# Reshaping a nanobody against a thioredoxin domain-containing protein

The target was a thioredoxin domain-containing protein from Cohnella, or possibly one domain of it, and the binder was a 118-residue nanobody. All structures and effects described here were computed rather than measured, with each outcome resting on a model's assessment of the interface.

Target sequence: MKQMTQTEQKAHRKFLRSSVMEYPADKPFPLALDLWPGDGPTDMSWIRSAESGAVLFVASTGCEACRLEPAIALMRSHPQLAYGVLLEGDEEALAHLRAETAGLPDRIFRCDIALLTRQTPIRAIPYMLVLRPDGTAAASGLFNTYEHAERLARSIAGRDAAKPAAE

Starting nanobody: QVQLVETGGGLVQPGGSLKLSCAASGSSISGYRVGWYRQAPGKQRELVATMDAGGKITSEDSVKGRFTISRDNAKNTVYLQMNSLKPEDTAVYYCNAVSLGGIIYNYWGQGTQVTVSS

The predicted pose of the binder on its target:
Amino acid sequence: MKQMTQTEQKAHRKFLRSSVMEYPADKPFPLALDLWPGDGPTDMSWIRSAESGAVLFVASTGCEACRLEPAIALMRSHPQLAYGVLLEGDEEALAHLRAETAGLPDRIFRCDIALLTRQTPIRAIPYMLVLRPDGTAAASGLFNTYEHAERLARSIAGRDAAKPAAE
Amino acid sequence: QVQLVETGGGLVQPGGSLKLSCAASGSSISGYRVGWYRQAPGKQRELVATMDAGGKITSEDSVKGRFTISRDNAKNTVYLQMNSLKPEDTAVYYCNAVSLGGIIYNYWGQGTQVTVSS
Repeated sequence: MKQMTQTEQKAHRKFLRSSVMEYPADKPFPLALDLWPGDGPTDMSWIRSAESGAVLFVASTGCEACRLEPAIALMRSHPQLAYGVLLEGDEEALAHLRAETAGLPDRIFRCDIALLTRQTPIRAIPYMLVLRPDGTAAASGLFNTYEHAERLARSIAGRDAAKPAAE
Repeated sequence: QVQLVETGGGLVQPGGSLKLSCAASGSSISGYRVGWYRQAPGKQRELVATMDAGGKITSEDSVKGRFTISRDNAKNTVYLQMNSLKPEDTAVYYCNAVSLGGIIYNYWGQGTQVTVSS
């Protein structure tokens, strides 16, 4: 049997990784989740009230690639969307993020990534998930830059999302 | 892919000690966040302790000072030393290993029963 070349193996692995990162189109996001052990279910029904759509970010302080600056920039440029941040971190990290996002239209949830992946098909971090009001995914993927996050958000936010900054 | 197998559970009297082991096979878990969780009947799974790849430990308040998570990367094994056991520690204990960079690989063992009873 003919062995795959190194280039073919690399392309095959890239394809498999891409399909694992996509949020399934046929699985609406849950109305409630057990985000942190012992806290009981967290109400996620606010997603269904977000008439312009919702965006979830998933990040961890144990993840070196996880930078939330693009997420915060998106919240400033697309204030009509509802936002949630599922952050795995200690209380100091959560408090820092809450201070950094003060006045932005976001919800910050303490999250245990190991429990999250038991309850959702989320399999990538740092992750962005763009949700329609019915809970279905319009777009999903890793986010590393504002431009990447903004491209994903365009799936529901419209093309004028990058208003000239008033700053 | 990784398989996790817990051992060391059993019946123990209050005040006693147990050491749980979690042997990983298939791939190294040295770069993973590892942890122990527990679940009593009718309750949600709760965190006991975790350790990240750099060795930072997080423990549930009710077990601090009594339970110690450790790992031996050369043996690809995670441990939970449980001292001063109480009846409320009775649960199935689960080993967890999760990678947190890009694709999340999240593995759970099948669990080991710990029963603390006189």

Residues are numbered sequentially along each chain, not by an antibody scheme.

In the starting model, the nanobody's CDR3 loop lay against the target's helix around Ile113 to Arg118 and the following loop, making backbone hydrogen bonds with Arg123 and Ile125. Arg33 in CDR1 formed salt bridges with target Glu88 and Asp112, and Lys56 in CDR2 paired with target Asp90. The framework also took part, through residues such as Tyr37, Leu47 and Trp108.

Each variant was built on, and compared with, the best design so far, called the reference.

## 1. Arginine 33 to serine

The nanobody's Arg33 bridged the target's Glu88 and Asp112. Replacing it with serine was predicted to diminish binding sharply, and the model could no longer place the nanobody reliably. Serine is short and uncharged, so it probably left both carboxylates without their partner.

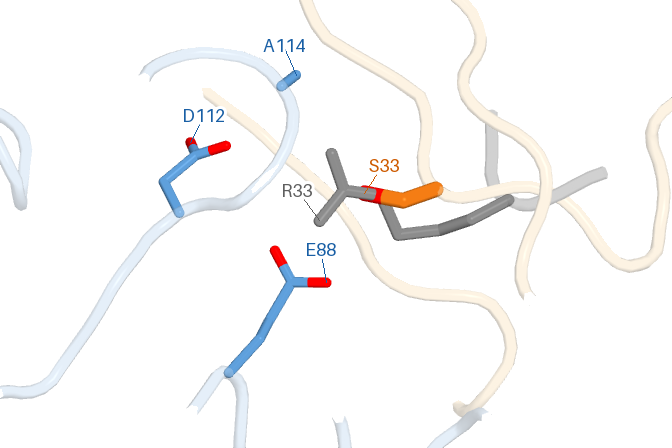
Arginine 33 to serine near target Glu88, Asp112 and Ala114, with the old side chain in gray, the new one in orange and target residues in blue. These views use one predicted model apiece and draw its polar contacts as dashes; a bond that most other predictions lack is treated as absent in the text.

## 2. Threonine 58 to tyrosine

Thr58, in CDR2, had no consistent contact with the target. Tyrosine here was predicted to boost binding. Its ring rested against target Trp36, likely reaching an aromatic surface that threonine was too short to cover. This variant became the reference.

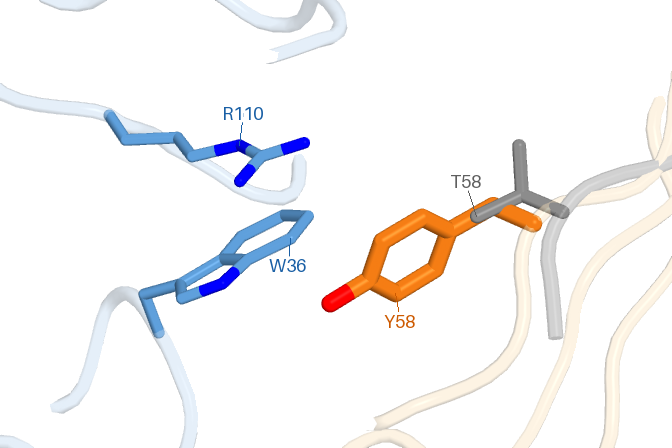
Threonine 58 to tyrosine, with target Trp36 and Arg110.

## 3. Asparagine 96 to aspartate and leucine 100 to isoleucine

In CDR3, Asn96 only grazed target Ala114, while Leu100 leaned on target Ile113. Together, the changes were predicted to diminish binding greatly, and no dependable arrangement of the complex emerged. A new negative charge near a helix face may have been costly, as may isoleucine's branching close to the backbone, but the two effects could not be separated.

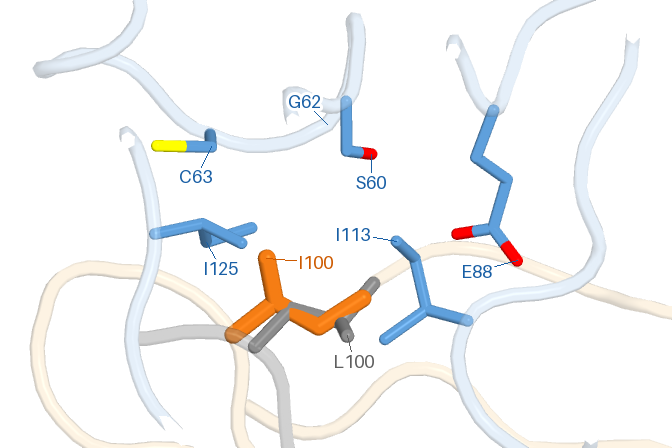
Leucine 100 to isoleucine, with target Ser60, Gly62, Cys63, Glu88, Ile113 and Ile125.

## 4. Valine 98 to leucine

Val98, also in CDR3, made no lasting contact with the target. The prediction for leucine was a boost in binding. The longer side chain met Ile113 and Ala114 on the target's helix, plausibly filling a nonpolar gap. Leu98 joined Tyr58 in the reference.

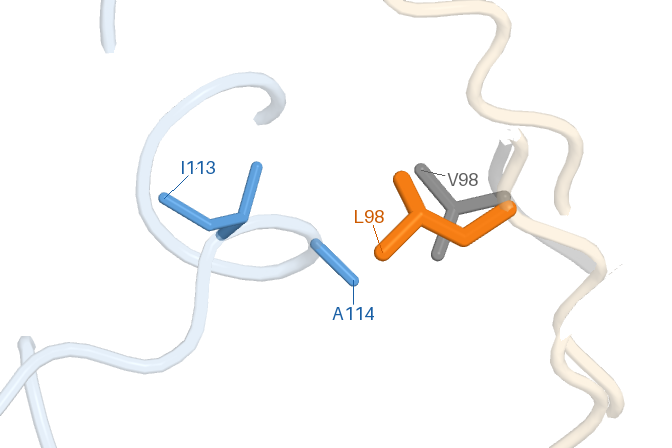
Valine 98 to leucine, with target Ile113 and Ala114.

## 5. Tyrosine 58 to serine

The reference's Tyr58 sat against target Trp36. Shrinking it to serine was predicted to diminish binding. Like the original threonine, serine kept no regular hold on the target. All three residues carry a hydroxyl, so tyrosine's advantage probably came from its ring and reach.

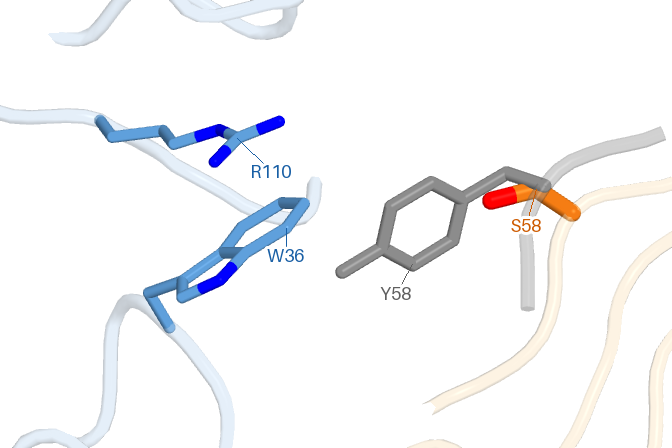
Tyrosine 58 to serine, with target Trp36 and Arg110.

## 6. Isoleucine 104 to glutamine

Ile104 in CDR3 nestled among target Ile113, Thr117, Arg123, Ala124 and Ile125, and hydrogen-bonded to Arg123 backbone to backbone. With glutamine, predicted binding was greatly diminished.

The backbone bond survived, but the side chain touched only Arg123 and Ala124. Nearby, the nanobody's Leu100 traded target Ile113 for Gly62, and its Asn106 no longer nestled against Ala114. A polar amide seems a poor fit for this largely nonpolar pocket.

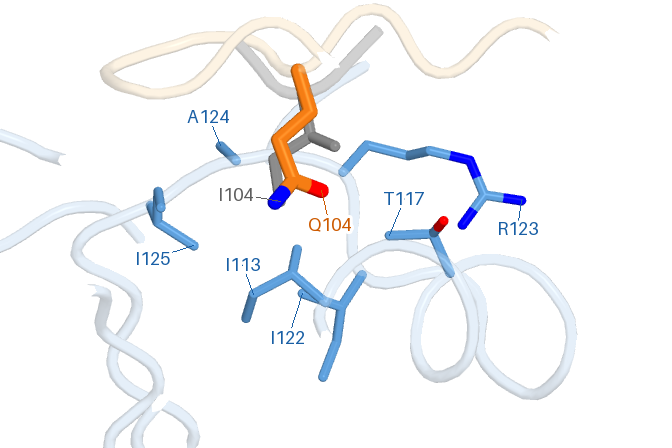
Isoleucine 104 to glutamine, with target Ile113, Thr117 and Ile122 through Ile125.

## 7. Arginine 33 to lysine

Here lysine replaced the arginine that paired with target Glu88 and Asp112. Binding was predicted to stay about the same. Lys33 kept only the salt bridge with Glu88, while the nanobody's Tyr37 gained a contact with target Ala114. A long, positive side chain apparently sufficed, though the reference kept arginine.

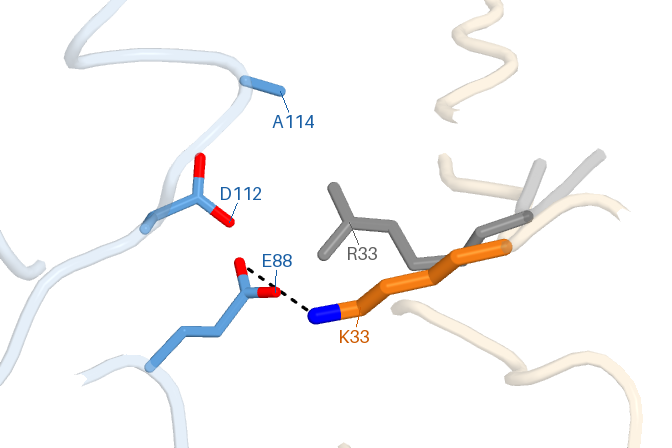
Arginine 33 to lysine, with target Glu88, Asp112 and Ala114.

## 8. Serine 99 to leucine and leucine 100 to phenylalanine

In CDR3, Ser99 had no persistent target contact, and Leu100 now touched target Ile113 and Ile125. This pair of changes was predicted to diminish binding.

Leu99 found no partner. Phe100 kept Ile125 and reached target Ser60, Gly62 and Cys63, but left Ile113. Broader contact did not translate into a gain, and neither change could be blamed individually.

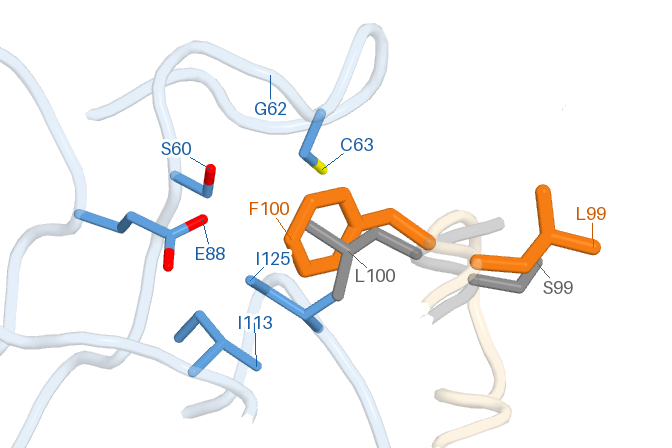
Serine 99 to leucine and leucine 100 to phenylalanine, with target Ser60, Gly62, Cys63, Glu88, Ile113 and Ile125.

## 9. Leucine 100 to asparagine

Leu100, lying against target Ile113 and Ile125, was exchanged for a polar residue of similar size. The change was predicted to diminish binding severely.

Asn100 hydrogen-bonded to the backbone of target Gly62 and Cys63 instead. The nanobody's Ile104 also lost Ile113, and its Arg45 lost Leu115. The new bonds may have drawn the loop away from its nonpolar seat.

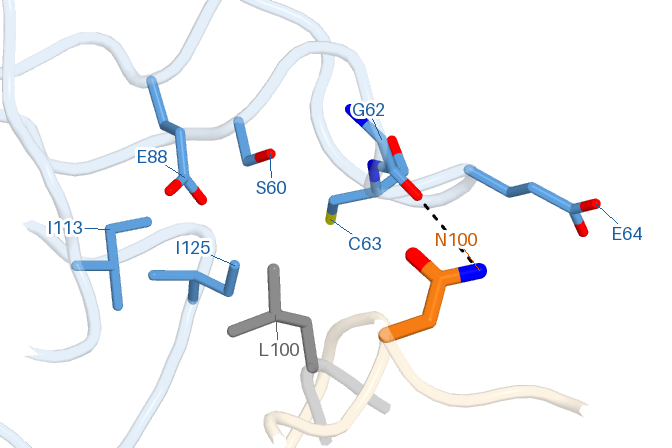
Leucine 100 to asparagine, with target Ser60, Gly62, Cys63, Glu64, Glu88, Ile113 and Ile125.

## 10. Serine 99 to leucine and glycine 101 to threonine

Neither Ser99 nor Gly101 in CDR3 engaged the target consistently. Changing both was predicted to boost binding, and the pair entered the reference.

The new side chains made no stable contacts either. The nanobody's Leu100 shifted from target Ile113 to Cys63, and its Leu98 let go of Ala114. These contacts do not explain the gain, although replacing a flexible glycine might have steadied the loop.

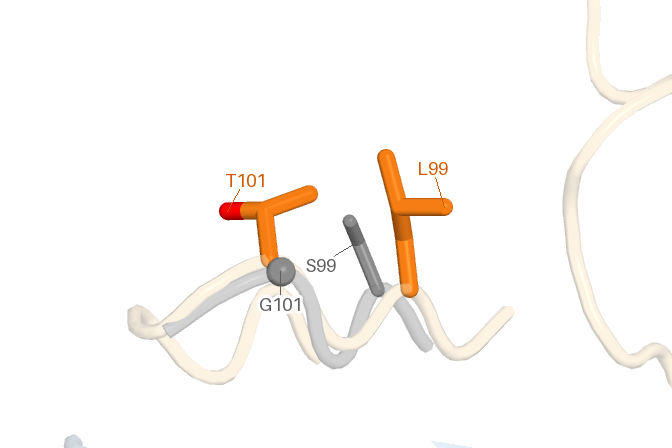
Serine 99 to leucine and glycine 101 to threonine, with no target residue near enough to draw.

## 11. Arginine 33 to glutamine

Arg33 still bridged target Glu88 and Asp112 in the updated reference. Glutamine was predicted to diminish binding by a wide margin. It merely brushed Glu88, and a hydrogen bond gained between nanobody Gln44 and target Asp34 did not compensate. Set beside serine and lysine, this suggested that positive charge mattered more than hydrogen-bonding ability.

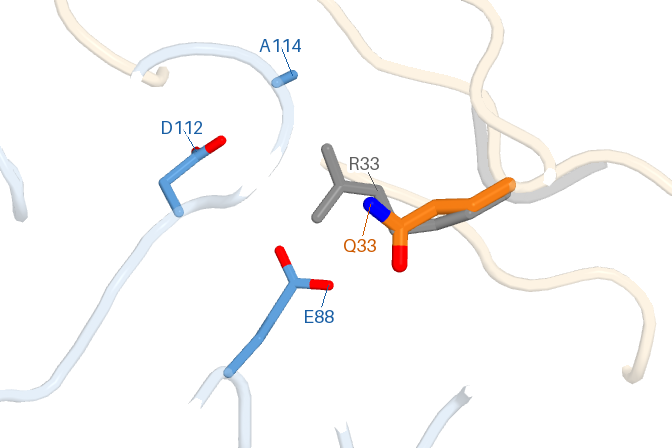
Arginine 33 to glutamine, with target Glu88, Asp112 and Ala114.

## 12. Isoleucine 104 to aspartate

By this point, Ile104 touched target Ile113, Thr117 and the stretch from Ile122 to Ile125. Predicted binding was drastically diminished with aspartate, and the nanobody's placement became uncertain. Burying a carboxylate among nonpolar groups means stripping away its water, a cost that Arg123 nearby apparently could not repay.

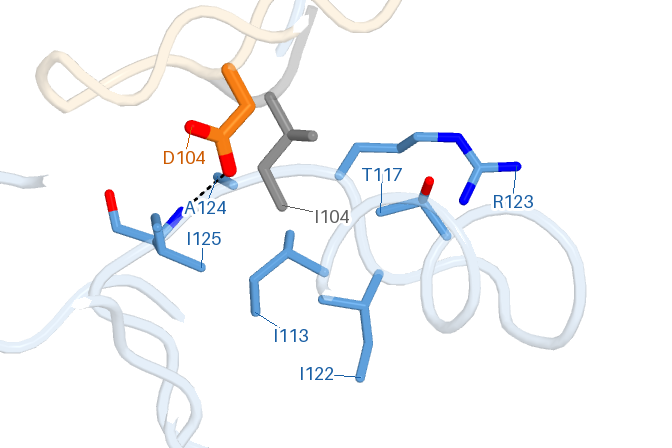
Isoleucine 104 to aspartate, with target Ile113, Thr117 and Ile122 through Ile125.

## 13. Leucine 100 to phenylalanine

Leu100, now flanked by Leu99 and Thr101, contacted target Cys63 and Ile125. Phenylalanine left predicted binding essentially unchanged, and the reference kept leucine.

The ring added contacts with target Ser60, Gly62 and Ile113, so there seemed to be room for bulk but no reward for it. This design differed from variant 8 only by Thr101 and fared better, which suggested that the threonine helped, at least beside Leu99 and Phe100.

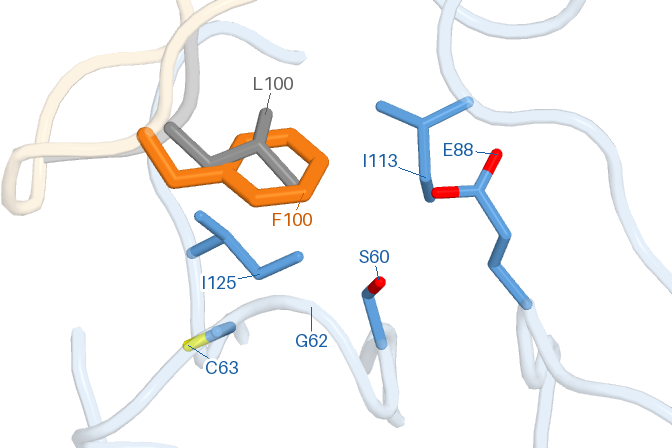
Leucine 100 to phenylalanine, with target Ser60, Gly62, Cys63, Glu88, Ile113 and Ile125.

## 14. Arginine 33 to lysine

This change was repeated alongside Leu99 and Thr101, with Arg33 starting out paired to target Glu88 and Asp112. It was predicted to make little difference to binding. Lysine again bridged to Glu88 alone, supporting the idea that the charge counted for more than arginine's forked tip. Arginine stayed in the reference.

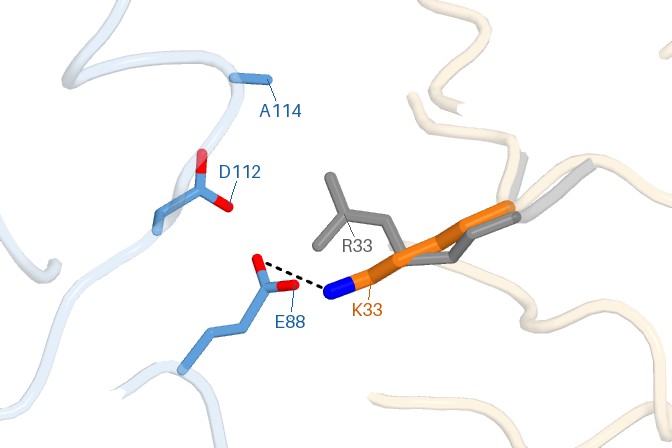
Arginine 33 to lysine, shown with target Glu88, Asp112 and Ala114.

## 15. Leucine 100 to alanine

Alanine removed most of the side chain that touched target Cys63 and Ile125. Binding was predicted to hold roughly level, and the change was not adopted.

Ala100 contacted target Ile113, while the nanobody's Ile104 lost Ile125. In this version of the loop, size at position 100 seemed to matter little. The earlier penalty for asparagine therefore more likely reflected its polarity than the loss of leucine's bulk.

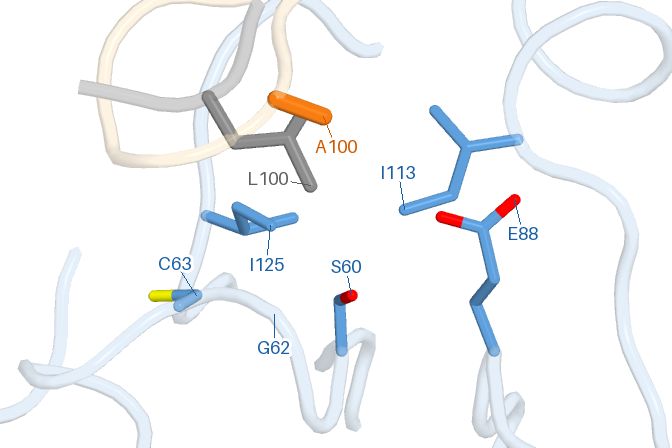
Leucine 100 to alanine, with target Ser60, Gly62, Cys63, Glu88, Ile113 and Ile125.

## 16. Isoleucine 104 to leucine

Ile104, seated among target Ile113, Thr117 and Ile122 to Ile125, was swapped for its isomer. The swap was predicted to diminish binding, though less than glutamine or aspartate had.

Leu104 retained the backbone bond with Arg123 but lost Thr117 and Ile122, and the nanobody's Leu100 slipped off target Cys63. The pocket appeared to select for shape as well as hydrophobicity.

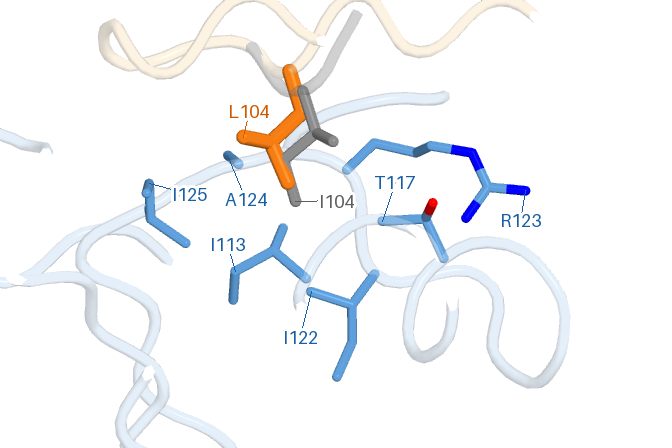
Isoleucine 104 to leucine, with target Ile113, Thr117 and Ile122 through Ile125.

## The resulting design

Variant 10 was the best overall. It carried threonine 58 to tyrosine, valine 98 to leucine, serine 99 to leucine and glycine 101 to threonine. Together these were predicted to boost binding greatly over the start, with a confidently modelled interface.

Final nanobody: QVQLVETGGGLVQPGGSLKLSCAASGSSISGYRVGWYRQAPGKQRELVATMDAGGKIYSEDSVKGRFTISRDNAKNTVYLQMNSLKPEDTAVYYCNALLLTGIIYNYWGQGTQVTVSS

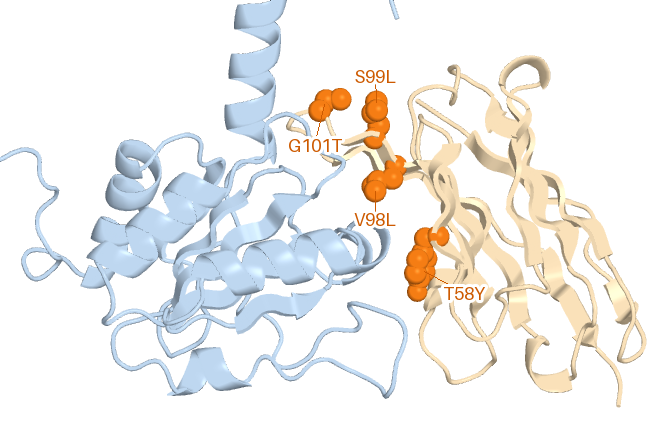
The final complex, with the target in pale blue, the nanobody in pale orange and side chains that differ from the start as orange spheres.

## What this target wants from a binder

The predictions favored two anchors. One was a positive side chain at nanobody position 33, either arginine or lysine, facing target Glu88 and Asp112. The other was isoleucine at 104, filling the pocket between the target's Ile113 helix and its Ile122 to Ile125 loop. Around these, they favored tyrosine at 58 against target Trp36, leucine at 98 against target Ile113, and Leu99 with Thr101, whose benefit seemed indirect. With that pair present, position 100 accepted alanine, leucine or phenylalanine.

The nanobody's Tyr37, Lys56, Gly102, Asn106 and Trp108 also met the target in both the starting and final models, but were never varied. The predictions argued against neutral residues at 33, small ones at 58, asparagine at 100, the combination of Asp96 and Ile100, and above all polar or acidic side chains in the pocket that held Ile104.